Scientist: Which surface of the target does the binder cover?

Colleague: The target is small ribosomal subunit protein bS6 from a Poribacteria bacterium, and our nanobody lies across its beta sheet. The structures and outcomes all come from prediction, not from laboratory measurement.

Scientist: The target sequence is MRRLYETIFIINPDSENAVFEQTIADVRNLIESNGYEVKKLDPWGRRRLAYEVKGHTEGYYVLMVFESEPDFIEQLQRHYRITESIIKYMVVNFEGNLTQPLPEAAENQTEEVSNIEQGSEGVEK

The starting binder is DVQLVESGGGLVQPGGSLRLSCAASGDTSSILSMGWYRQAPGKQRELVATISQDGYTLYADSVKGRFTISRDNAKNTVYLQMNSLRPEDTAVYYCNATVAGEGIYYDTYWGQGTLVTVSS

The two are predicted to dock like this:
Amino acid sequence: MRRLYETIFIINPDSENAVFEQTIADVRNLIESNGYEVKKLDPWGRRRLAYEVKGHTEGYYVLMVFESEPDFIEQLQRHYRITESIIKYMVVNFEGNLTQPLPEAAENQTEEVSNIEQGSEGVEK
Amino acid sequence: DVQLVESGGGLVQPGGSLRLSCAASGDTSSILSMGWYRQAPGKQRELVATISQDGYTLYADSVKGRFTISRDNAKNTVYLQMNSLRPEDTAVYYCNATVAGEGIYYDTYWGQGTLVTVSS
């Protein structure tokens, strides 16, 4: 049964623009080549990290919302782990609503992020 | 908080043009991206176009080549230039903003919508 997921992956901020573009394209292609649909693709740009990751204090953040079978998520996470340009990532169930009207007088919606296995390594306190 | 106010909707003939505006106010320094979604009667809301804080644009296939999203950072305003309008573009168009929170958290804000009707 297909579900909506959201993923944030963080690209090495010292990468050339071509690497940013290729990294995003590779993730999109992985999803789409498996027959799934990307519903939102939202490059945020450079943002500070909460702690240093692989010698970086900033990262290039990309949000995607996509629809897939649950068993695809392991494949996506494996792709992240082997992609050197990606320094950190997360994948969670998407509980927002991209495709239906918002309630009258809607407040902001907070997309809560649950704990997910991180792809960073060797981080020192 | 961020407030979004859309304008520019209206009635237009097929083949015509409209320019939608979305002005952001409030705590706008943390906006990561802005964009447009639309919802036709009886249909789900769908992505039309987005623009990130660093200028990356994304379009739905159905509007590529006809619609252009742009941003005026000085005014915190995003525009959607809609050309070659078709009856199937008839919908309520909603402005959307993604605002940075702590770490990987974010908030989503929506405008109230502006109606676009394409009819002869």

With each chain numbered sequentially, not by an antibody scheme, what touches what?

Colleague: The binder's CDR1 meets target D42, W44 and R47, and CDR2 rests on L41 and P43. In CDR3, T98 hydrogen-bonds to target K40 and D42, while Y106 bonds to E6 and lies against W44 and L63. This is our template until a variant beats it.

Scientist: If we make N96K, G103R and D107T in CDR3, do we lose affinity?

Colleague: Yes, predicted affinity falls sharply. Binder N96 grazes target K40, the G103 backbone bonds to target R47, and D107 has no stable partner. The variant cannot be placed reliably. New positive charges near K40 and R47 may be repelled, but no single mutation can be blamed.

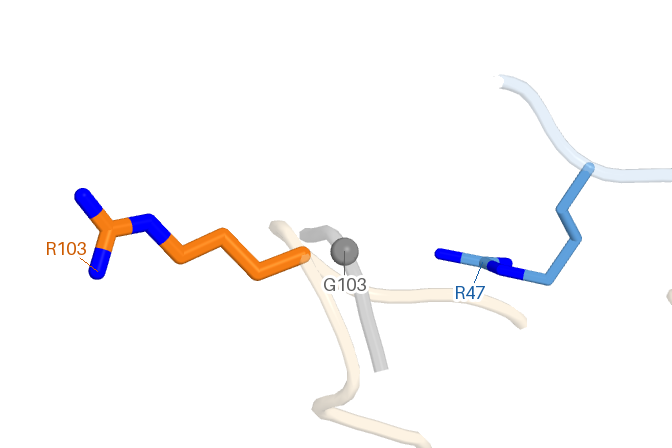
G103R near target R47, with the old side chain gray, the new one orange and target residues blue. The close-ups each come from a single predicted structure, whose polar contacts are dashed; the description keeps to bonds found in a majority of the models.

Scientist: What happens to binding with I104T, Y105R and T108D?

Colleague: It probably improves. T104 keeps the isoleucine's contact with target M90 and adds I8, while R105 only brushes W44. Previously idle, position 108 now forms a salt bridge with target K40 and hydrogen bonds with target A106 and N108. Binder R45 also bonds to the target's Q100 backbone. The charge pairing plausibly helps, and all three mutations enter the template.

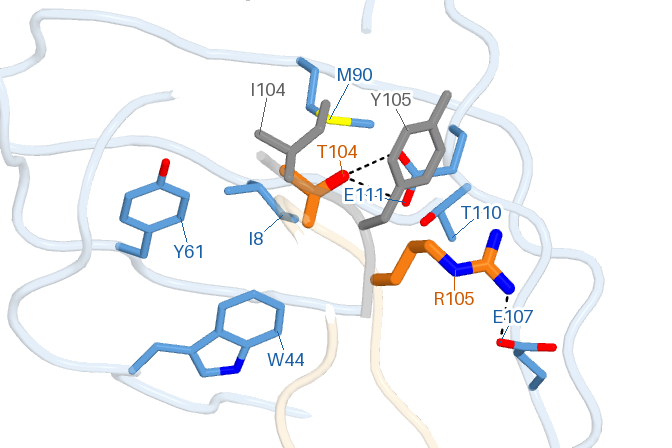
I104T and Y105R, with target I8, W44 and M90.

Scientist: Do S33T, G103L and D108Y push affinity up or down?

Colleague: Down, in the prediction. In CDR1, T33 trades a hydrogen bond to target D42 for one to the P43 backbone. L103 keeps its backbone bond and touches target A50. Y108 lies against target K40 and F94, but the salt bridge goes, as does binder T104's packing. Those losses may outweigh the gains.

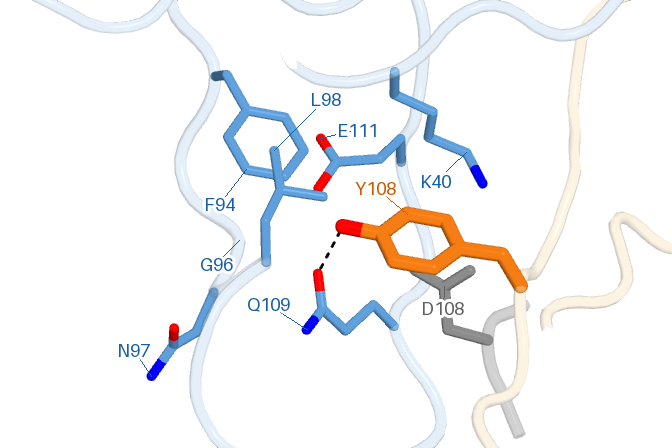
D108Y, with target K40, F94 and Q109.

Scientist: Does the S52Q, Y56F, Y106V variant weaken or strengthen the association?

Colleague: It is predicted to weaken it greatly, leaving no dependable pose. In the template's CDR2, S52 touches target P43, and Y56 covers I24, L41 and P43. Valine at 106 lacks both the tyrosine's ring and its bond to target E6, making it a plausible culprit.

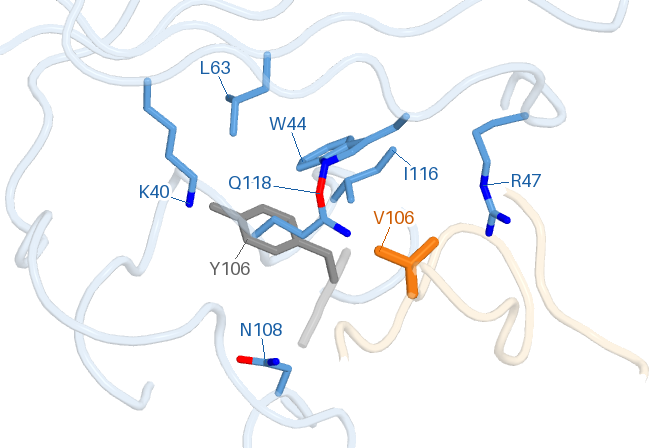
Y106V, with target W44, L63 and N108.

Scientist: What would you expect from T98L, Y106F and Y109V?

Colleague: Expect much weaker binding, with no convincing placement. Leucine cannot replace T98's hydrogen bond to target K40, phenylalanine cannot replace Y106's to E6, and valine shrinks a side chain resting on target A105. Removing hydroxyls beside charged partners may be the cost.

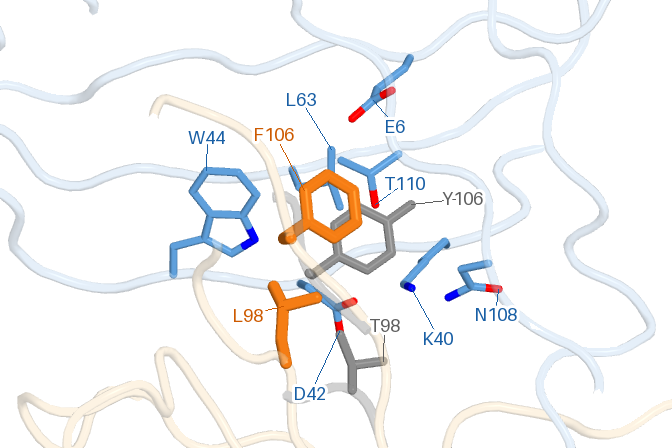
Y106F and T98L, with target E6, K40, D42 and W44.

Scientist: If we make S52R, T104D and R105G, do we lose affinity?

Colleague: No, predicted affinity holds, in a shifted pose. R52 goes from simply touching target P43 to bonding with its backbone and Y60. D104 leaves target I8 and M90 for a salt bridge with K88 and bonds to A50 and Y61. G105 swaps a faint W44 contact for a backbone bond to R47. Polar contacts seem to substitute for packing without net benefit, so the template stays.

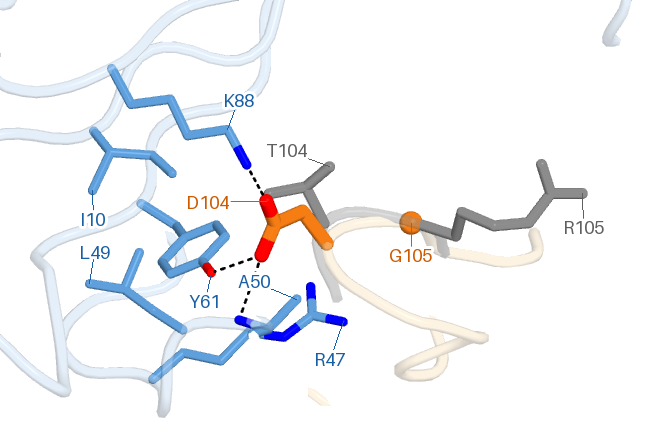
T104D and R105G, with target R47, A50, Y61 and K88, the old binder laid onto the new pose.

Scientist: How does binding respond to S52G, Y56V and L58R in CDR2?

Colleague: It probably deteriorates. The pose moves, G52 nearly lets go of target P43, and V56 keeps P43 but loses I24 and L41. Position 58 moves from target V38 and K40 to I24, L41 and a salt bridge with E21. That apparently cannot repay the thinner packing.

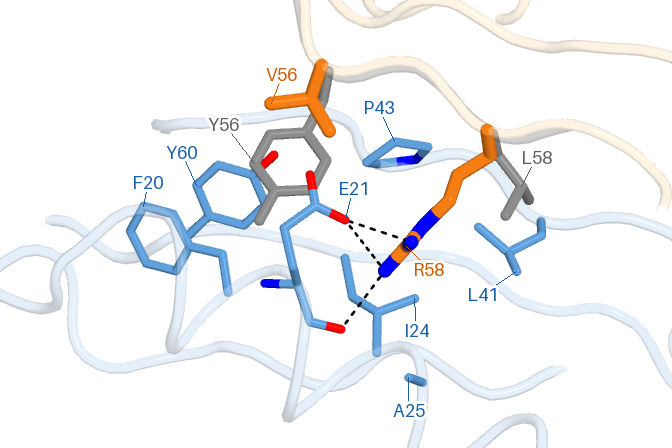
L58R and Y56V, with target E21, I24, L41 and P43, the old binder laid onto the new pose.

Scientist: Which way do Y106H, D107W and Y109W move affinity?

Colleague: Neither way, the prediction suggests. H106 preserves the bond to target E6 and the packing on W44 and L63, so another ring with a hydrogen-bond donor seems acceptable. W107 removes a like-charge approach to target E107 and touches Q109, while W109 moves from target A105 to E107. None is carried forward.

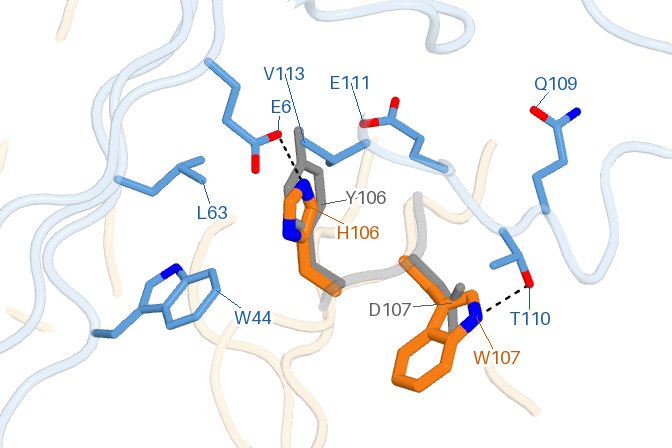
Y106H and D107W, with target E6, W44, L63 and Q109.

Scientist: Would N96P, Y106F and D107Y loosen or tighten the association?

Colleague: Loosen it, as modelled, and the pose becomes uncertain. F106 again lacks a donor for target E6. Proline at 96, where asparagine skims target K40, may also distort the base of CDR3. Any relief from removing the charge near target E107 appears insufficient.

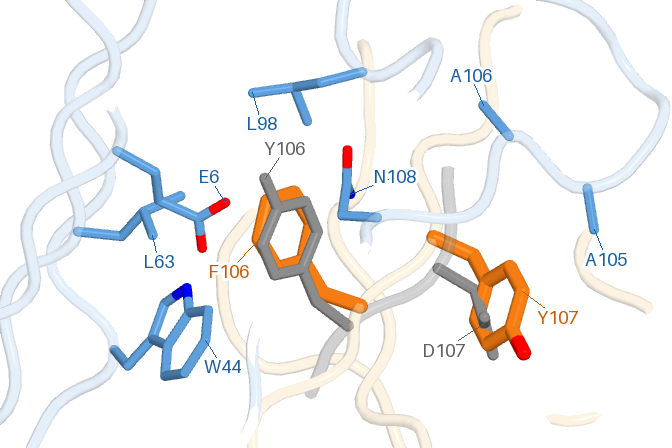
Y106F and D107Y, with target E6, W44 and L63.

Scientist: What should we expect from Y56L, G103L and D108Y?

Colleague: Much stronger predicted binding. The pose shifts, and position 56 leaves target I24, L41 and P43 for N17, F20, E21 and Y60. L103 retains its backbone bond to R47. Y108 gives up the salt bridge, nestles against target K40, F94 and L98, and bonds to the N97 backbone. In the framework, Y37 bonds to target L41's backbone and D61 pairs with R28.

Since G103L and D108Y fare worse alongside S33T, context matters; perhaps the smaller L56 lets the binder reseat. All three join the template.

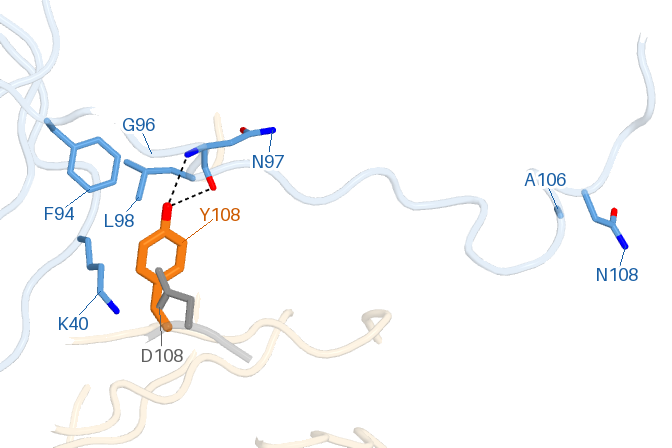
D108Y, with target K40, F94, N97 and L98.

Scientist: Do T50S, L56W and Y108F cost us affinity?

Colleague: Yes, computed affinity drops. S50 keeps the bond to target L41's backbone but loses P43, and W56 loses E21. F108 gains target L63 and V65 but cannot bond to N97. As the pose shifts, binder Q53 and D54 lose their bonds to W44 and Y60. Extra hydrophobic contact seemingly fails to compensate.

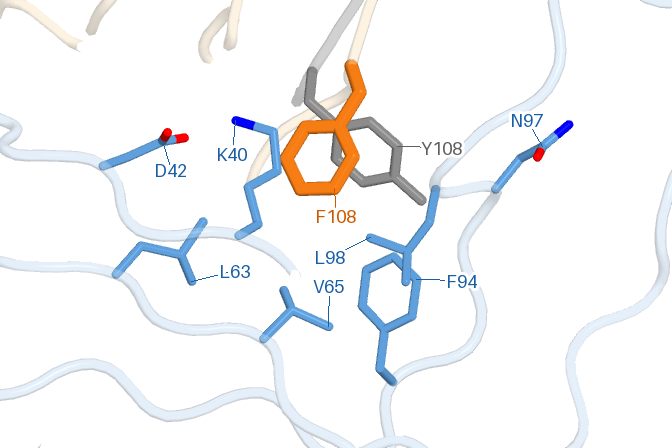
Y108F, with target K40, L63, V65, F94 and N97.

Scientist: What happens to binding with S52G, L58E and Y106N?

Colleague: It probably deteriorates badly, and no trustworthy pose emerges. Glycine removes a side chain touching target P43. Glutamate puts a negative charge where leucine meets target E21, I24, L41 and P43. Asparagine, though polar, is probably too short to replace the tyrosine at E6.

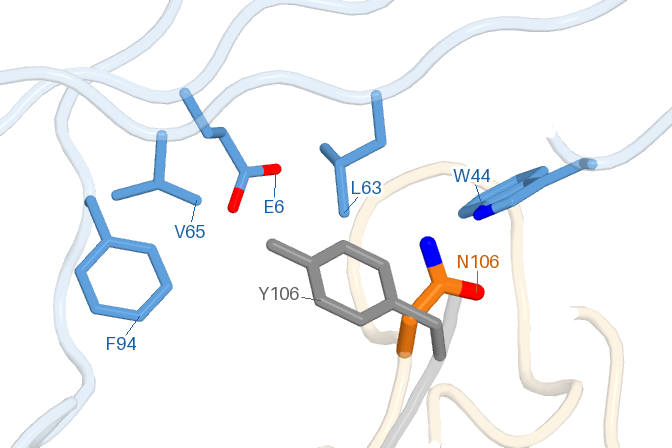
Y106N, with target E6, W44 and L63, the variant laid onto the earlier design's pose.

Scientist: Do T50H, L58F and A100L raise or lower affinity?

Colleague: They lower predicted affinity steeply. H50 bonds to target D42 instead of the L41 backbone, F58 loses E21, and position 100 still just grazes R47. Binder Q53 and D54 again lose their hydrogen bonds. The larger rings may keep CDR2 from seating properly.

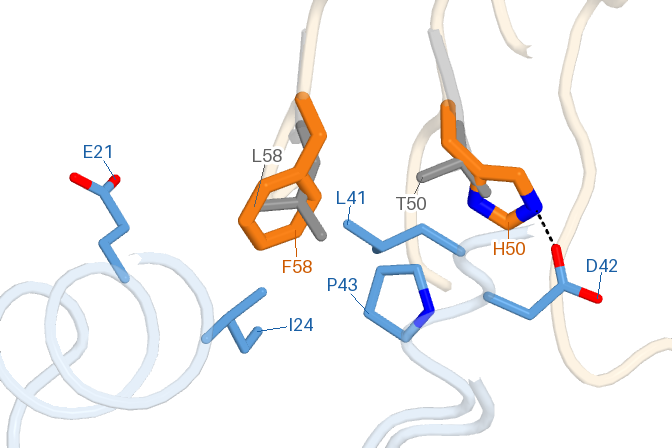
L58F and T50H, with target I24, L41, D42 and P43.

Scientist: Does the T57K, L58F, Y106T variant strengthen or weaken the association?

Colleague: It weakens it greatly in the prediction. K57 loses the threonine's light touch on target E21, and F58 loses P43. T106 keeps only W44, giving up E6 and L63, while binder Y37 and Q53 lose their bonds to the target backbone. Both CDR2 and CDR3 seem to lose their grip.

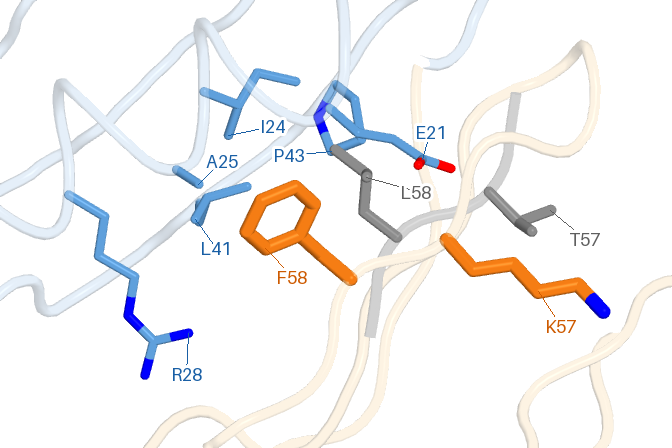
L58F and T57K, with target E21, I24, L41 and P43.

Scientist: What would you expect from D54E, L56R and L58I?

Colleague: Expect far weaker binding, without a credible pose. Glutamate lengthens a side chain bonded to target Y60, arginine adds charge where L56 meets F20 and Y60, and isoleucine changes the shape resting on I24 and L41. The fit may be exacting, though the contacts cannot identify the cause.

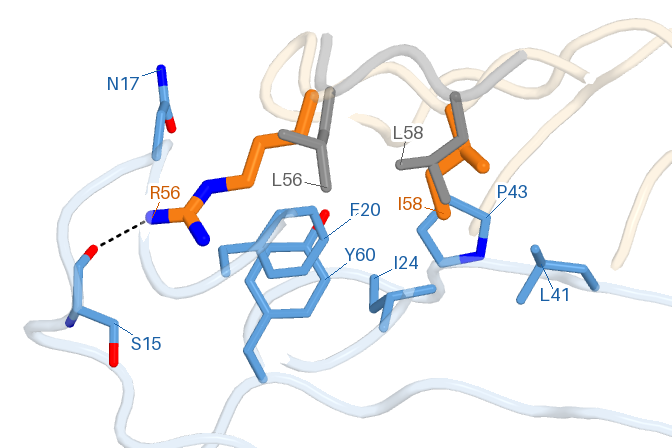
L56R and L58I, with target F20, I24, L41 and Y60.

Scientist: If we make S33T, T57A and E102G, do we lose affinity?

Colleague: No, we are predicted to gain it. T33 keeps its packing on target D42 and adds a bond to the P43 backbone. A57 sheds only a marginal contact with E21. Unlike the unengaged glutamate, G102 bonds through its backbone to target R47, perhaps thanks to glycine's flexibility. All three are kept, with the credit unassigned.

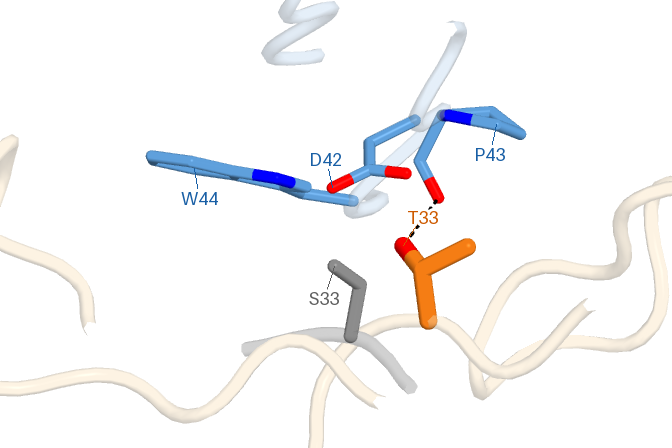
S33T, with target D42, P43 and W44.

Scientist: Which design is best overall?

Colleague: That one, with a confidently modelled interface and far better predicted binding than the start. It carries S33T, Y56L, T57A, E102G, G103L, I104T, Y105R and T108Y, and reads DVQLVESGGGLVQPGGSLRLSCAASGDTSSILTMGWYRQAPGKQRELVATISQDGLALYADSVKGRFTISRDNAKNTVYLQMNSLRPEDTAVYYCNATVAGGLTRYDYYWGQGTLVTVSS

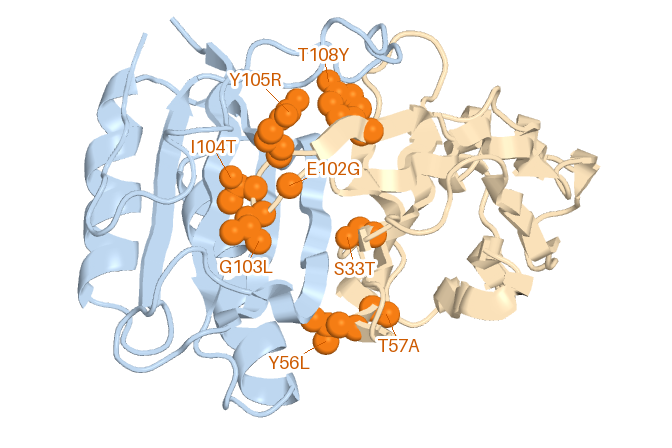
The whole final complex, target pale blue and binder pale orange, with side chains that differ from the start as orange spheres.

Scientist: So what does this target want from a binder?

Colleague: The predictions favor hydrogen bonds along the target strand from K40 to R47, supplied by binder T33, Y37, T50, Q53, T98 and the G102 backbone. At binder 106 they favor a ring that donates to target E6 while covering W44 and L63: tyrosine, or possibly histidine. Tyrosine at 108 suits target K40, F94 and N97 in the final pose. Leucines at binder 56 and 58 fit the patch around target E21, I24, L41 and Y60, flanked by binder D54 bonding to Y60 and D61 pairing with R28.

Because the mutations come in groups, the cautions are inferences. The predictions disfavor small or donorless side chains at 106, replacing L58, bulky rings at 50 or 56 in the final pose, and probably added positive charge facing target K40.